# Editing a nanobody against ribosomal protein uS17

Target, bacterial small ribosomal subunit protein uS17: MAARKLQGTVVSDKMDKTRVVAVSRLAKHPIYQKMYKVTARFKAHDEQNEYKMGDVVIIEETRPVSRDKRFRIVGKI

Starting nanobody: DVQLQESGGGLVQAGGSLRLSCAASGSSFDIYHLGWWRQAPGKEREFVARIFANGFTNLADSVKGRFTISIDSAENTLALQMNRLKPEDTAVYYCFAVSDKDYWGQGTQVTVSS

Structure prediction before any mutation:
Amino acid sequence: MAARKLQGTVVSDKMDKTRVVAVSRLAKHPIYQKMYKVTARFKAHDEQNEYKMGDVVIIEETRPVSRDKRFRIVGKI
Amino acid sequence: DVQLQESGGGLVQAGGSLRLSCAASGSSFDIYHLGWWRQAPGKEREFVARIFANGFTNLADSVKGRFTISIDSAENTLALQMNRLKPEDTAVYYCFAVSDKDYWGQGTQVTVSS
Repeated sequence: MAARKLQGTVVSDKMDKTRVVAVSRLAKHPIYQKMYKVTARFKAHDEQNEYKMGDVVIIEETRPVSRDKRFRIVGKI
Repeated sequence: DVQLQESGGGLVQAGGSLRLSCAASGSSFDIYHLGWWRQAPGKEREFVARIFANGFTNLADSVKGRFTISIDSAENTLALQMNRLKPEDTAVYYCFAVSDKDYWGQGTQVTVSS
């Protein structure tokens, strides 16, 4: 299965080698059939602590690095 | 899955304006960003503009100040307002969406005459 890539904004850089990334998406309401915004937060691995709060980044789904960390940051936009 | 259908292309004089629309449909979708790419004859497809679900936008330097990208959530459409059109804007314009994979429309022709 190809690794899933998501785009989001770093909203926390407090943890060592871990960033919290807010990923927004447009979903379709099943009743109203209109697009609406949904935002989810993901912990993403940043081995070098190089990404900072406010950065717009690409994260890629990986094998779990820890229980809550199944993504890594692969680039900045 | 996502289905994309462009409209609004056509022939316009240099200095004129066009508004492209892209209807997004499908039984369900999770779209992370929407955008426009274009391809002129004999050239590679090039990025024009994109808008992320959080409202952030990127535009190519060649169109900044002239083009505006927006989403109409009620109509499930993406729009590209193109002002001060130049002959070099002549191309087939493709809508694209990034979801579980990349989805592309079939394209709409924009021709700008001098």

The site lies mostly on target strands, covering K5 to Q7, V23 to K28, Q33 to M35, K37, V56 and I58, with R4 and I77 in loops. All structures and effects on binding described here are computed, not measured at the bench.

Each variant is compared with the reference, the best design so far. Numbering is sequential along each chain, and residues belong to the nanobody unless identified as the target's.

## F29Y and N54L

F29 in CDR1 rests against target K28 and M35, while N54 in CDR2 grazes target T9, S24 and K37. What do F29Y and N54L do?

They are predicted to destabilize the complex. No reliable binding pose emerges, so contacts cannot explain the loss.

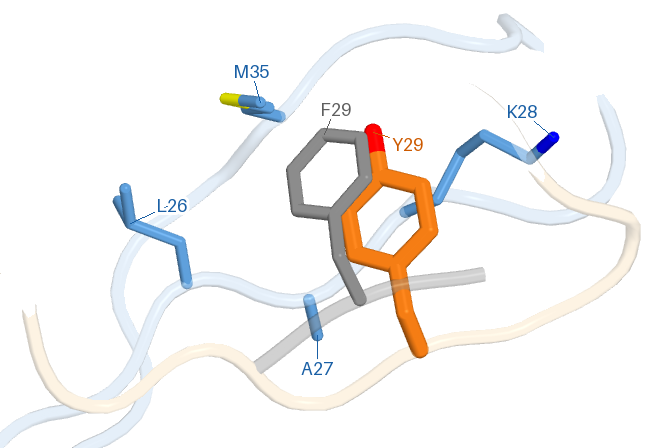
F29Y beside target L26, A27, K28 and M35, with the old side chain gray, the new one orange and target residues blue. Only one of the repeated predictions is pictured each time, with dashes for its possible hydrogen bonds; the text goes by what most predictions agree on, which may be fewer bonds.

## I31V and F52L

I31 makes a backbone-to-backbone hydrogen bond with target L26, and F52 leans on target Q7. How do the smaller side chains of I31V and F52L fare?

The variant is predicted to bind worse. Its placement is uncertain, and neither edit can be singled out.

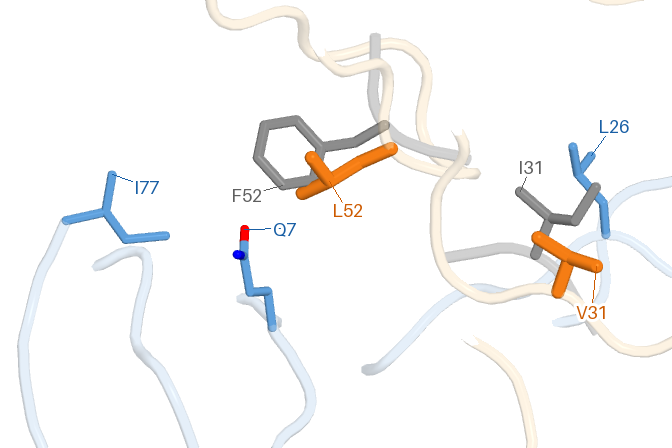
I31V and F52L with target Q7, L26 and I77.

## F29H and F52N

F29 meets target K28 and M35, and F52 meets target Q7. What if F29H and F52N make both positions polar?

This is predicted to be highly damaging. No dependable pose is found, though losing nonpolar packing surface is a plausible cause.

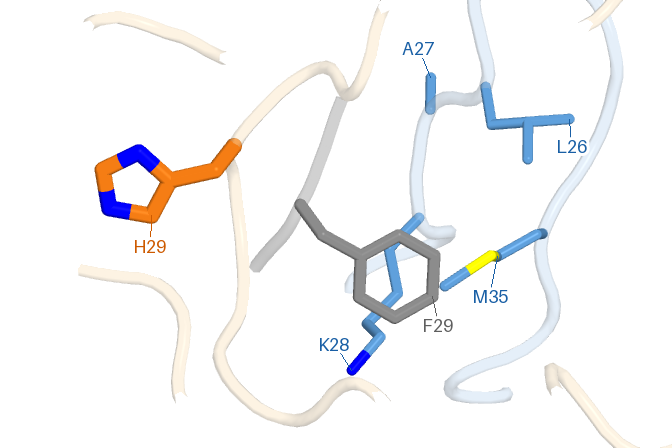
F29H with target L26, A27, K28 and M35.

## N58E

N58 in CDR2 has no consistent contact with the target. Does the negative charge of N58E matter?

The edit is predicted to be neutral and is not kept. E58 finds no lasting partner either, which probably explains the indifference.

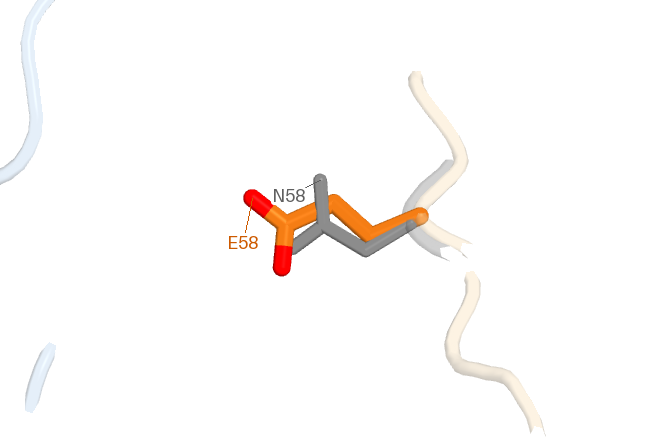
N58E, with the old binder overlaid on the new pose and no target residue near enough to draw.

## F29I and I31Y

F29 lies against target K28 and M35, and I31 pairs with the backbone of target L26. What follows when F29I removes a ring and I31Y adds one?

The pair is expected to hurt badly. With no trustworthy pose, the structural cause remains open.

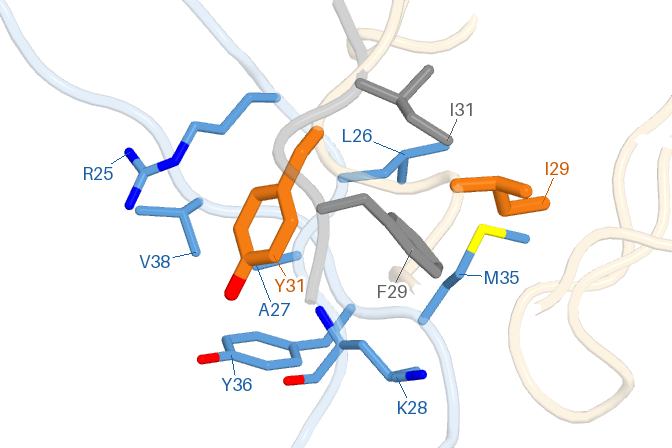
F29I and I31Y overlaid on the earlier design's pose, with target R25 to K28, M35, Y36 and V38.

## N54S and F56I

N54 only brushes target T9, S24 and K37, and F56 has no regular partner. What comes of N54S and F56I?

They are predicted to stabilize the complex, and this variant becomes the reference. S54 hydrogen-bonds to target Q7, I56 packs against target Q7 and I77, and F52 gains target I58. Smaller side chains may let CDR2 settle closer, though the credit cannot be divided.

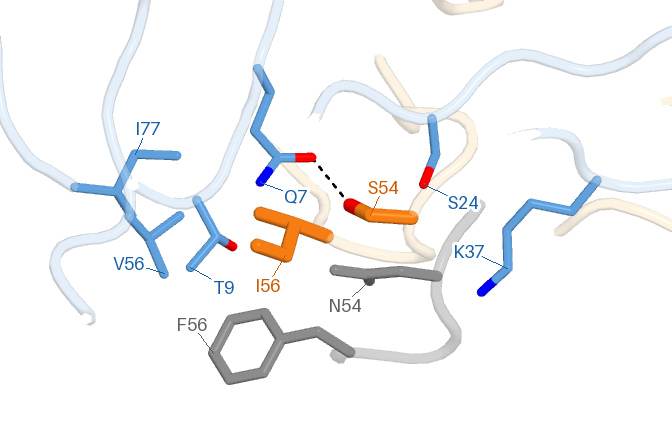
N54S and F56I with target Q7, T9, S24, K37, V56 and I77.

## S27R and V98D

S27 skims target K28, and V98 in CDR3 rests on target R4. What do the charges of S27R and V98D bring?

They are predicted to be tolerated without gain, so the reference stands. R27 still only skims target K28. D98 forms a salt bridge with target R4, but F52 loses target I58, and these changes may cancel.

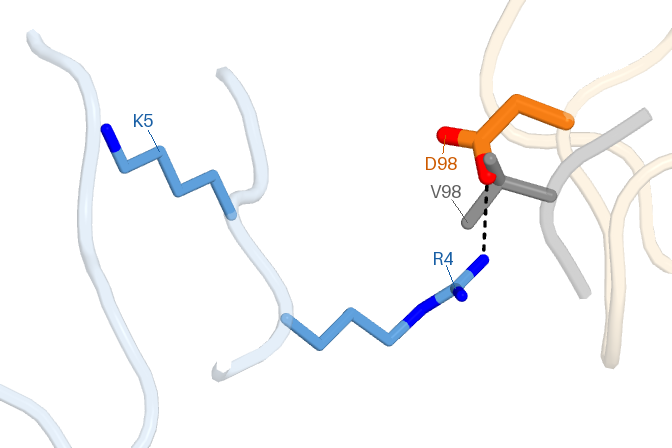
V98D with target R4 and K5.

## F29W and I31F

F29 contacts target K28 and M35, and I31 bonds to the backbone of target L26. How does the site respond to the bulkier F29W and I31F?

The pair is predicted to be deleterious. W29 spreads over target L26 to K28 and M35 and adds a backbone bond to target K28, while F31 retains its backbone bond. Framework I71 gains target M35, but S73 loses its backbone bond and packing there, which may outweigh the gains.

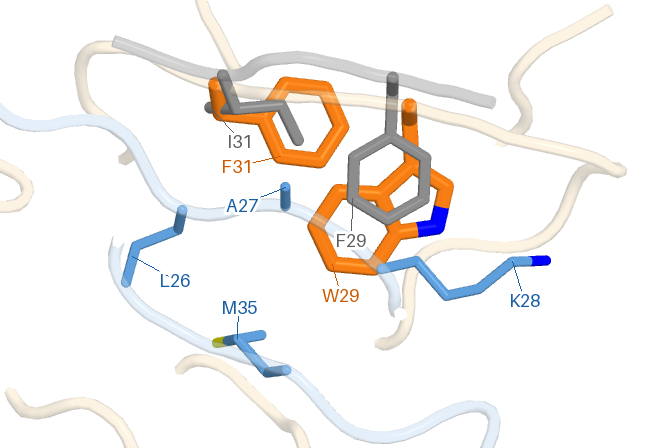
F29W and I31F with target L26, A27, K28 and M35.

## F52W and N58E

F52 sits against target Q7 and I58, while N58 has no steady partner. What is the effect of F52W with N58E?

The variant is predicted to bind better, and both edits enter the reference. W52 reaches target L6 as well as Q7 and I58, although V98 loses target R4. Since E58 remains unengaged and was neutral alone, the broader ring probably supplies the gain.

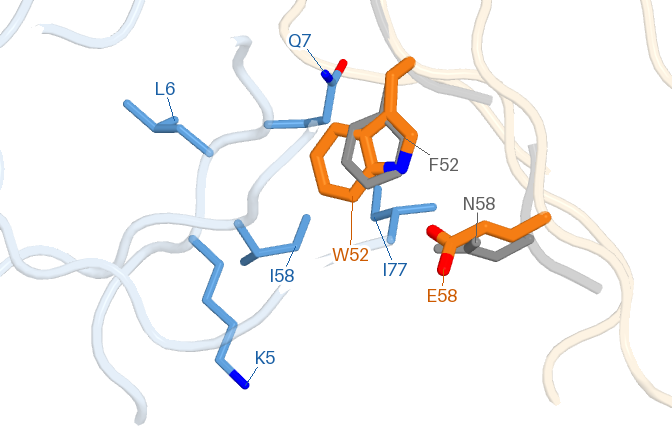
F52W and N58E with target K5, L6, Q7, I58 and I77.

## W52N

W52 covers target L6, Q7 and I58. What happens when W52N puts a small amide there?

The edit is predicted to destabilize the complex severely. N52 hydrogen-bonds to target Q7 and H33 packs there, but S54 switches its bond from target Q7 to target S24, and I56 loses target I77. A polar contact apparently cannot replace the ring's broad packing.

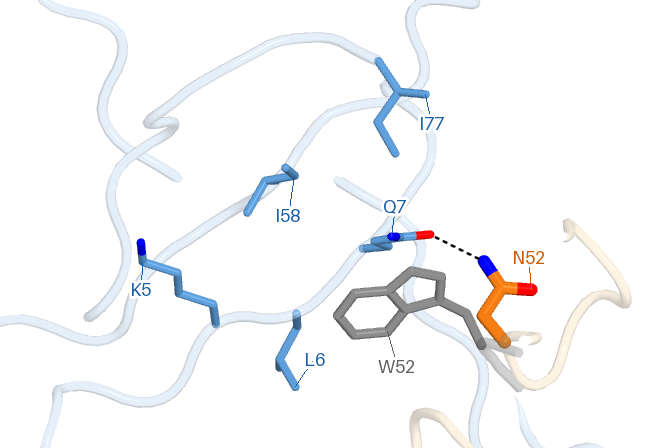
W52N with target K5, L6, Q7, I58 and I77.

## S54T and I56F

In the reference, S54 hydrogen-bonds to target Q7, and I56 touches target V56 and I77. How do S54T and I56F compare?

They are expected to hurt greatly. T54 keeps the bond, while F56 holds target I77 but not target V56. Extra bulk at either position may spoil the fit of CDR2.

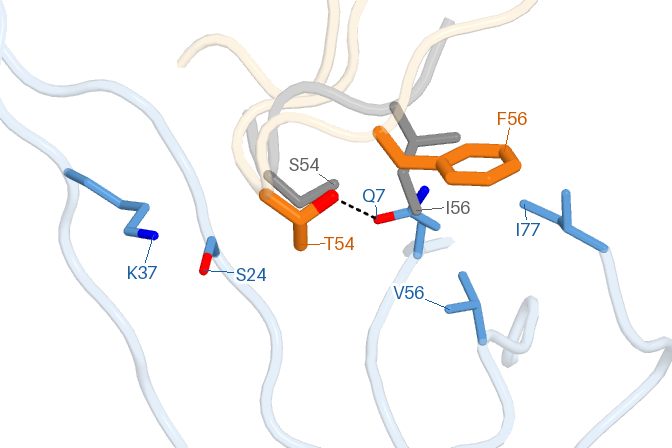
S54T and I56F with target Q7, S24, K37, V56 and I77.

## Y32M

Y32 lies against target L6 and R25. What does Y32M, exchanging a ring for a flexible chain, change?

It is predicted to be neutral and is not carried forward. M32 keeps target L6, F29 gains target A27, and D30 stops packing against target R25. Nonpolar contact with target L6 may be enough here.

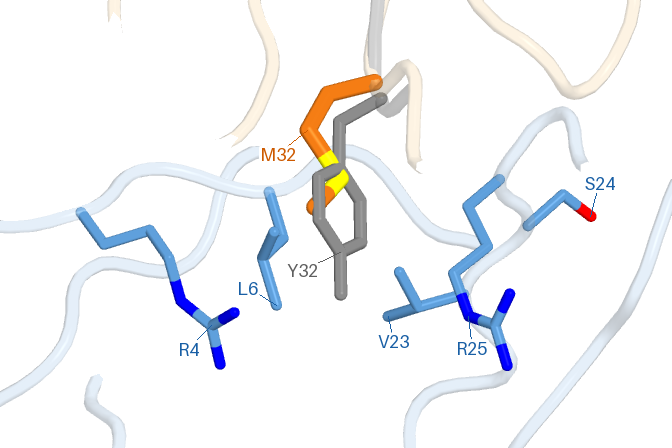
Y32M with target R4, L6, V23, S24 and R25.

## I31Y and S54M

I31 bonds to the backbone of target L26, and S54 to target Q7. Where do I31Y and S54M lead?

The variant is predicted to bind far worse. Y31 adds packing on target L26, and M54 trades the hydrogen bond for contact with target S24, L26 and K37. Despite gains elsewhere, G26 loses its bond to target K28 and F29 leaves target K28 and M35, suggesting that CDR1 is dislodged.

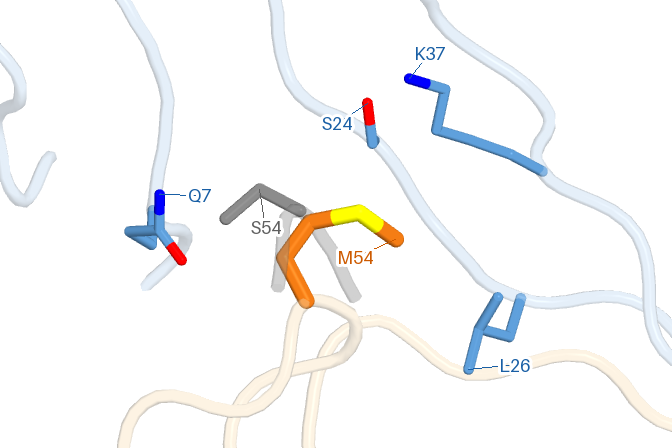
S54M with target Q7, S24, L26 and K37.

## D30Q and W52V

D30 forms a salt bridge with target R25, and W52 spans target L6, Q7 and I58. What results from D30Q and W52V?

Together they are predicted to be strongly deleterious. Q30 replaces the salt bridge with a hydrogen bond, and V52 reaches only target Q7. S54 loses its bond to target Q7, and I56 leaves target V56 and I77. Both the lost charge and the lost ring may contribute.

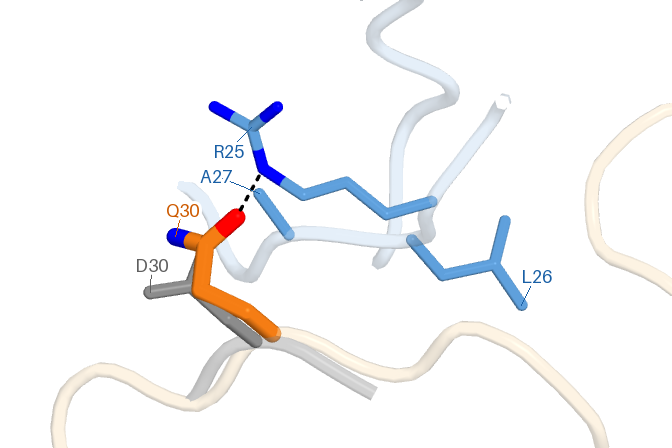
D30Q with target R25, L26 and A27.

## V98L

V98 has no persistent target contact in the reference. Does lengthening it with V98L make a difference?

The edit is predicted to be beneficial and joins the reference. L98 lightly brushes target K5 and L6, and F29 gains target A27. Such small contact changes do not fully explain the improvement.

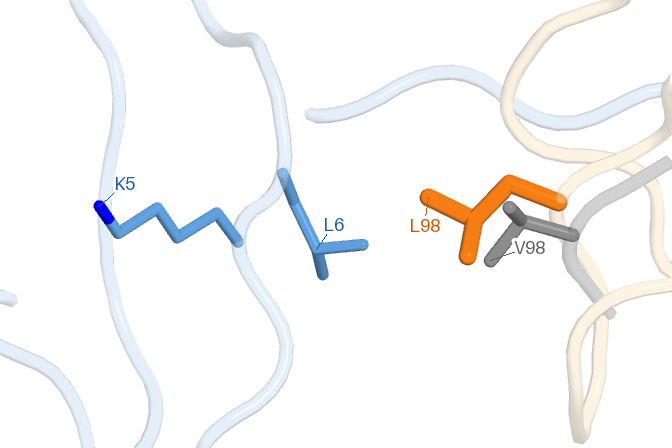
V98L with target K5 and L6.

## I31V and S54T

I31 pairs with the backbone of target L26, and S54 bonds to target Q7. What if I31V removes a carbon and S54T adds one?

The combination is predicted to be very damaging. Both bonds survive, T54 packs against target Q7 and F29 gains target L26, but G26 loses target K28 and I56 loses target V56. Small changes in shape may shift both loops.

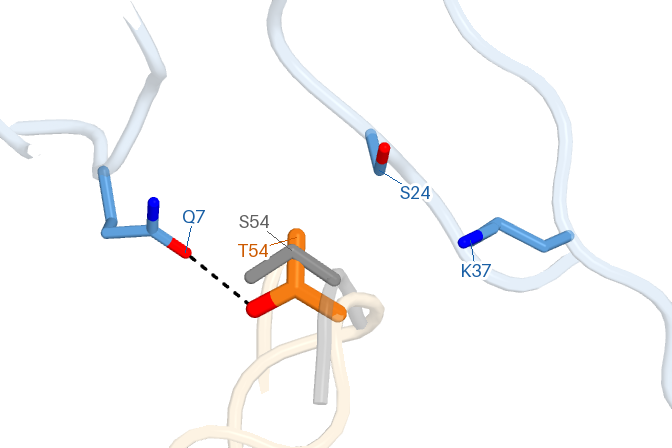
S54T with target Q7, S24 and K37.

## I31W

I31 holds target L26 through its backbone. What does the large ring of I31W do on its own?

It is predicted to destabilize the complex sharply. W31 keeps the bond and packs against target L26, and D30 gains target A27. However, G26 loses target K28, and F29 loses target A27 and K28. Isoleucine may give CDR1 a shape that keeps its neighbors in place.

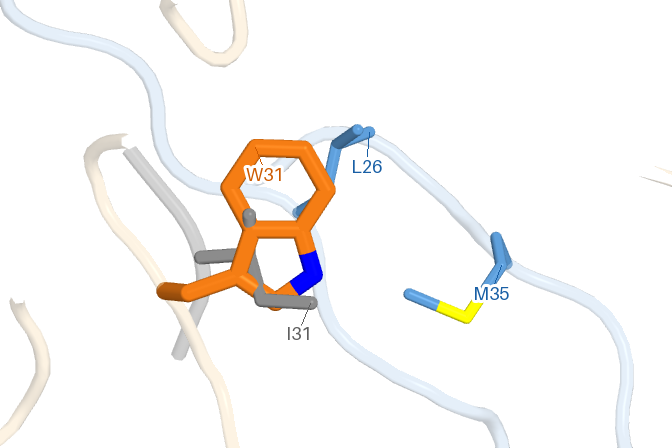
I31W with target L26 and M35.

## S54T and L98D

S54 bonds to target Q7, and L98 just reaches target K5 and L6. How does S54T fare alongside L98D?

The variant is predicted to bind much worse. T54 keeps the bond and D98 forms a salt bridge with target R4, while I56 loses target Q7. Threonine is a suspect, since every variant carrying it fares poorly, but it is never tried alone, and losing leucine may also cost.

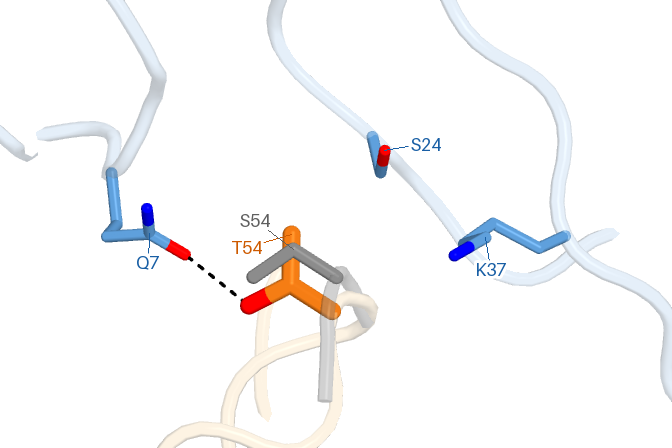
S54T with target Q7, S24 and K37.

## The final design and what uS17 wants

The best design carries F52W, N54S, F56I, N58E and V98L. It is predicted to bind far better than the start, with a confidently modelled interface.

Final sequence: DVQLQESGGGLVQAGGSLRLSCAASGSSFDIYHLGWWRQAPGKEREFVARIWASGITELADSVKGRFTISIDSAENTLALQMNRLKPEDTAVYYCFALSDKDYWGQGTQVTVSS

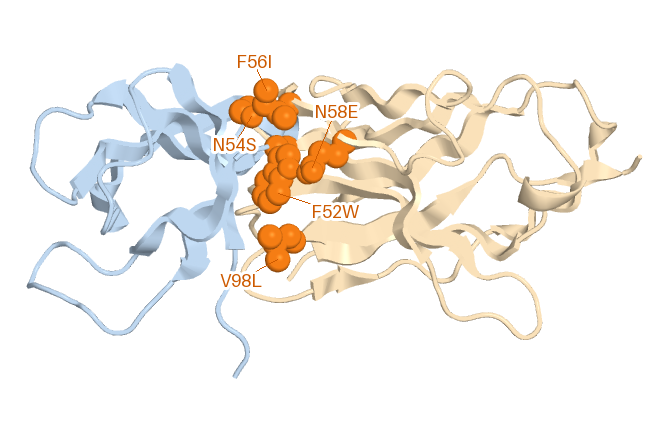
The final complex, with the target pale blue, the binder pale orange and side chains that differ from the start as orange spheres.

The predictions favor keeping the starting CDR1: G26 bonded to target K28, F29 over target K28 and M35, acidic D30 against target R25, and I31 paired with the backbone of target L26. Position 32 accepts tyrosine or methionine against target L6. A53 against target S24 to L26, and framework S73, A74 and N76 along target Q33 to M35, also carry the interface, though no edit probes them.

Around target Q7, they favor a large aromatic at 52, a small hydrogen-bonding serine at 54 and an aliphatic isoleucine at 56. Leucine is preferred at 98, while 58 seems to matter little.

They argue against shrinking 52 or putting tryptophan at 31 and, on the evidence of paired edits, against other replacements at 29 and 31 or enlarging S54. An added contact or salt bridge is no sure gain when existing contacts slip to make room for it.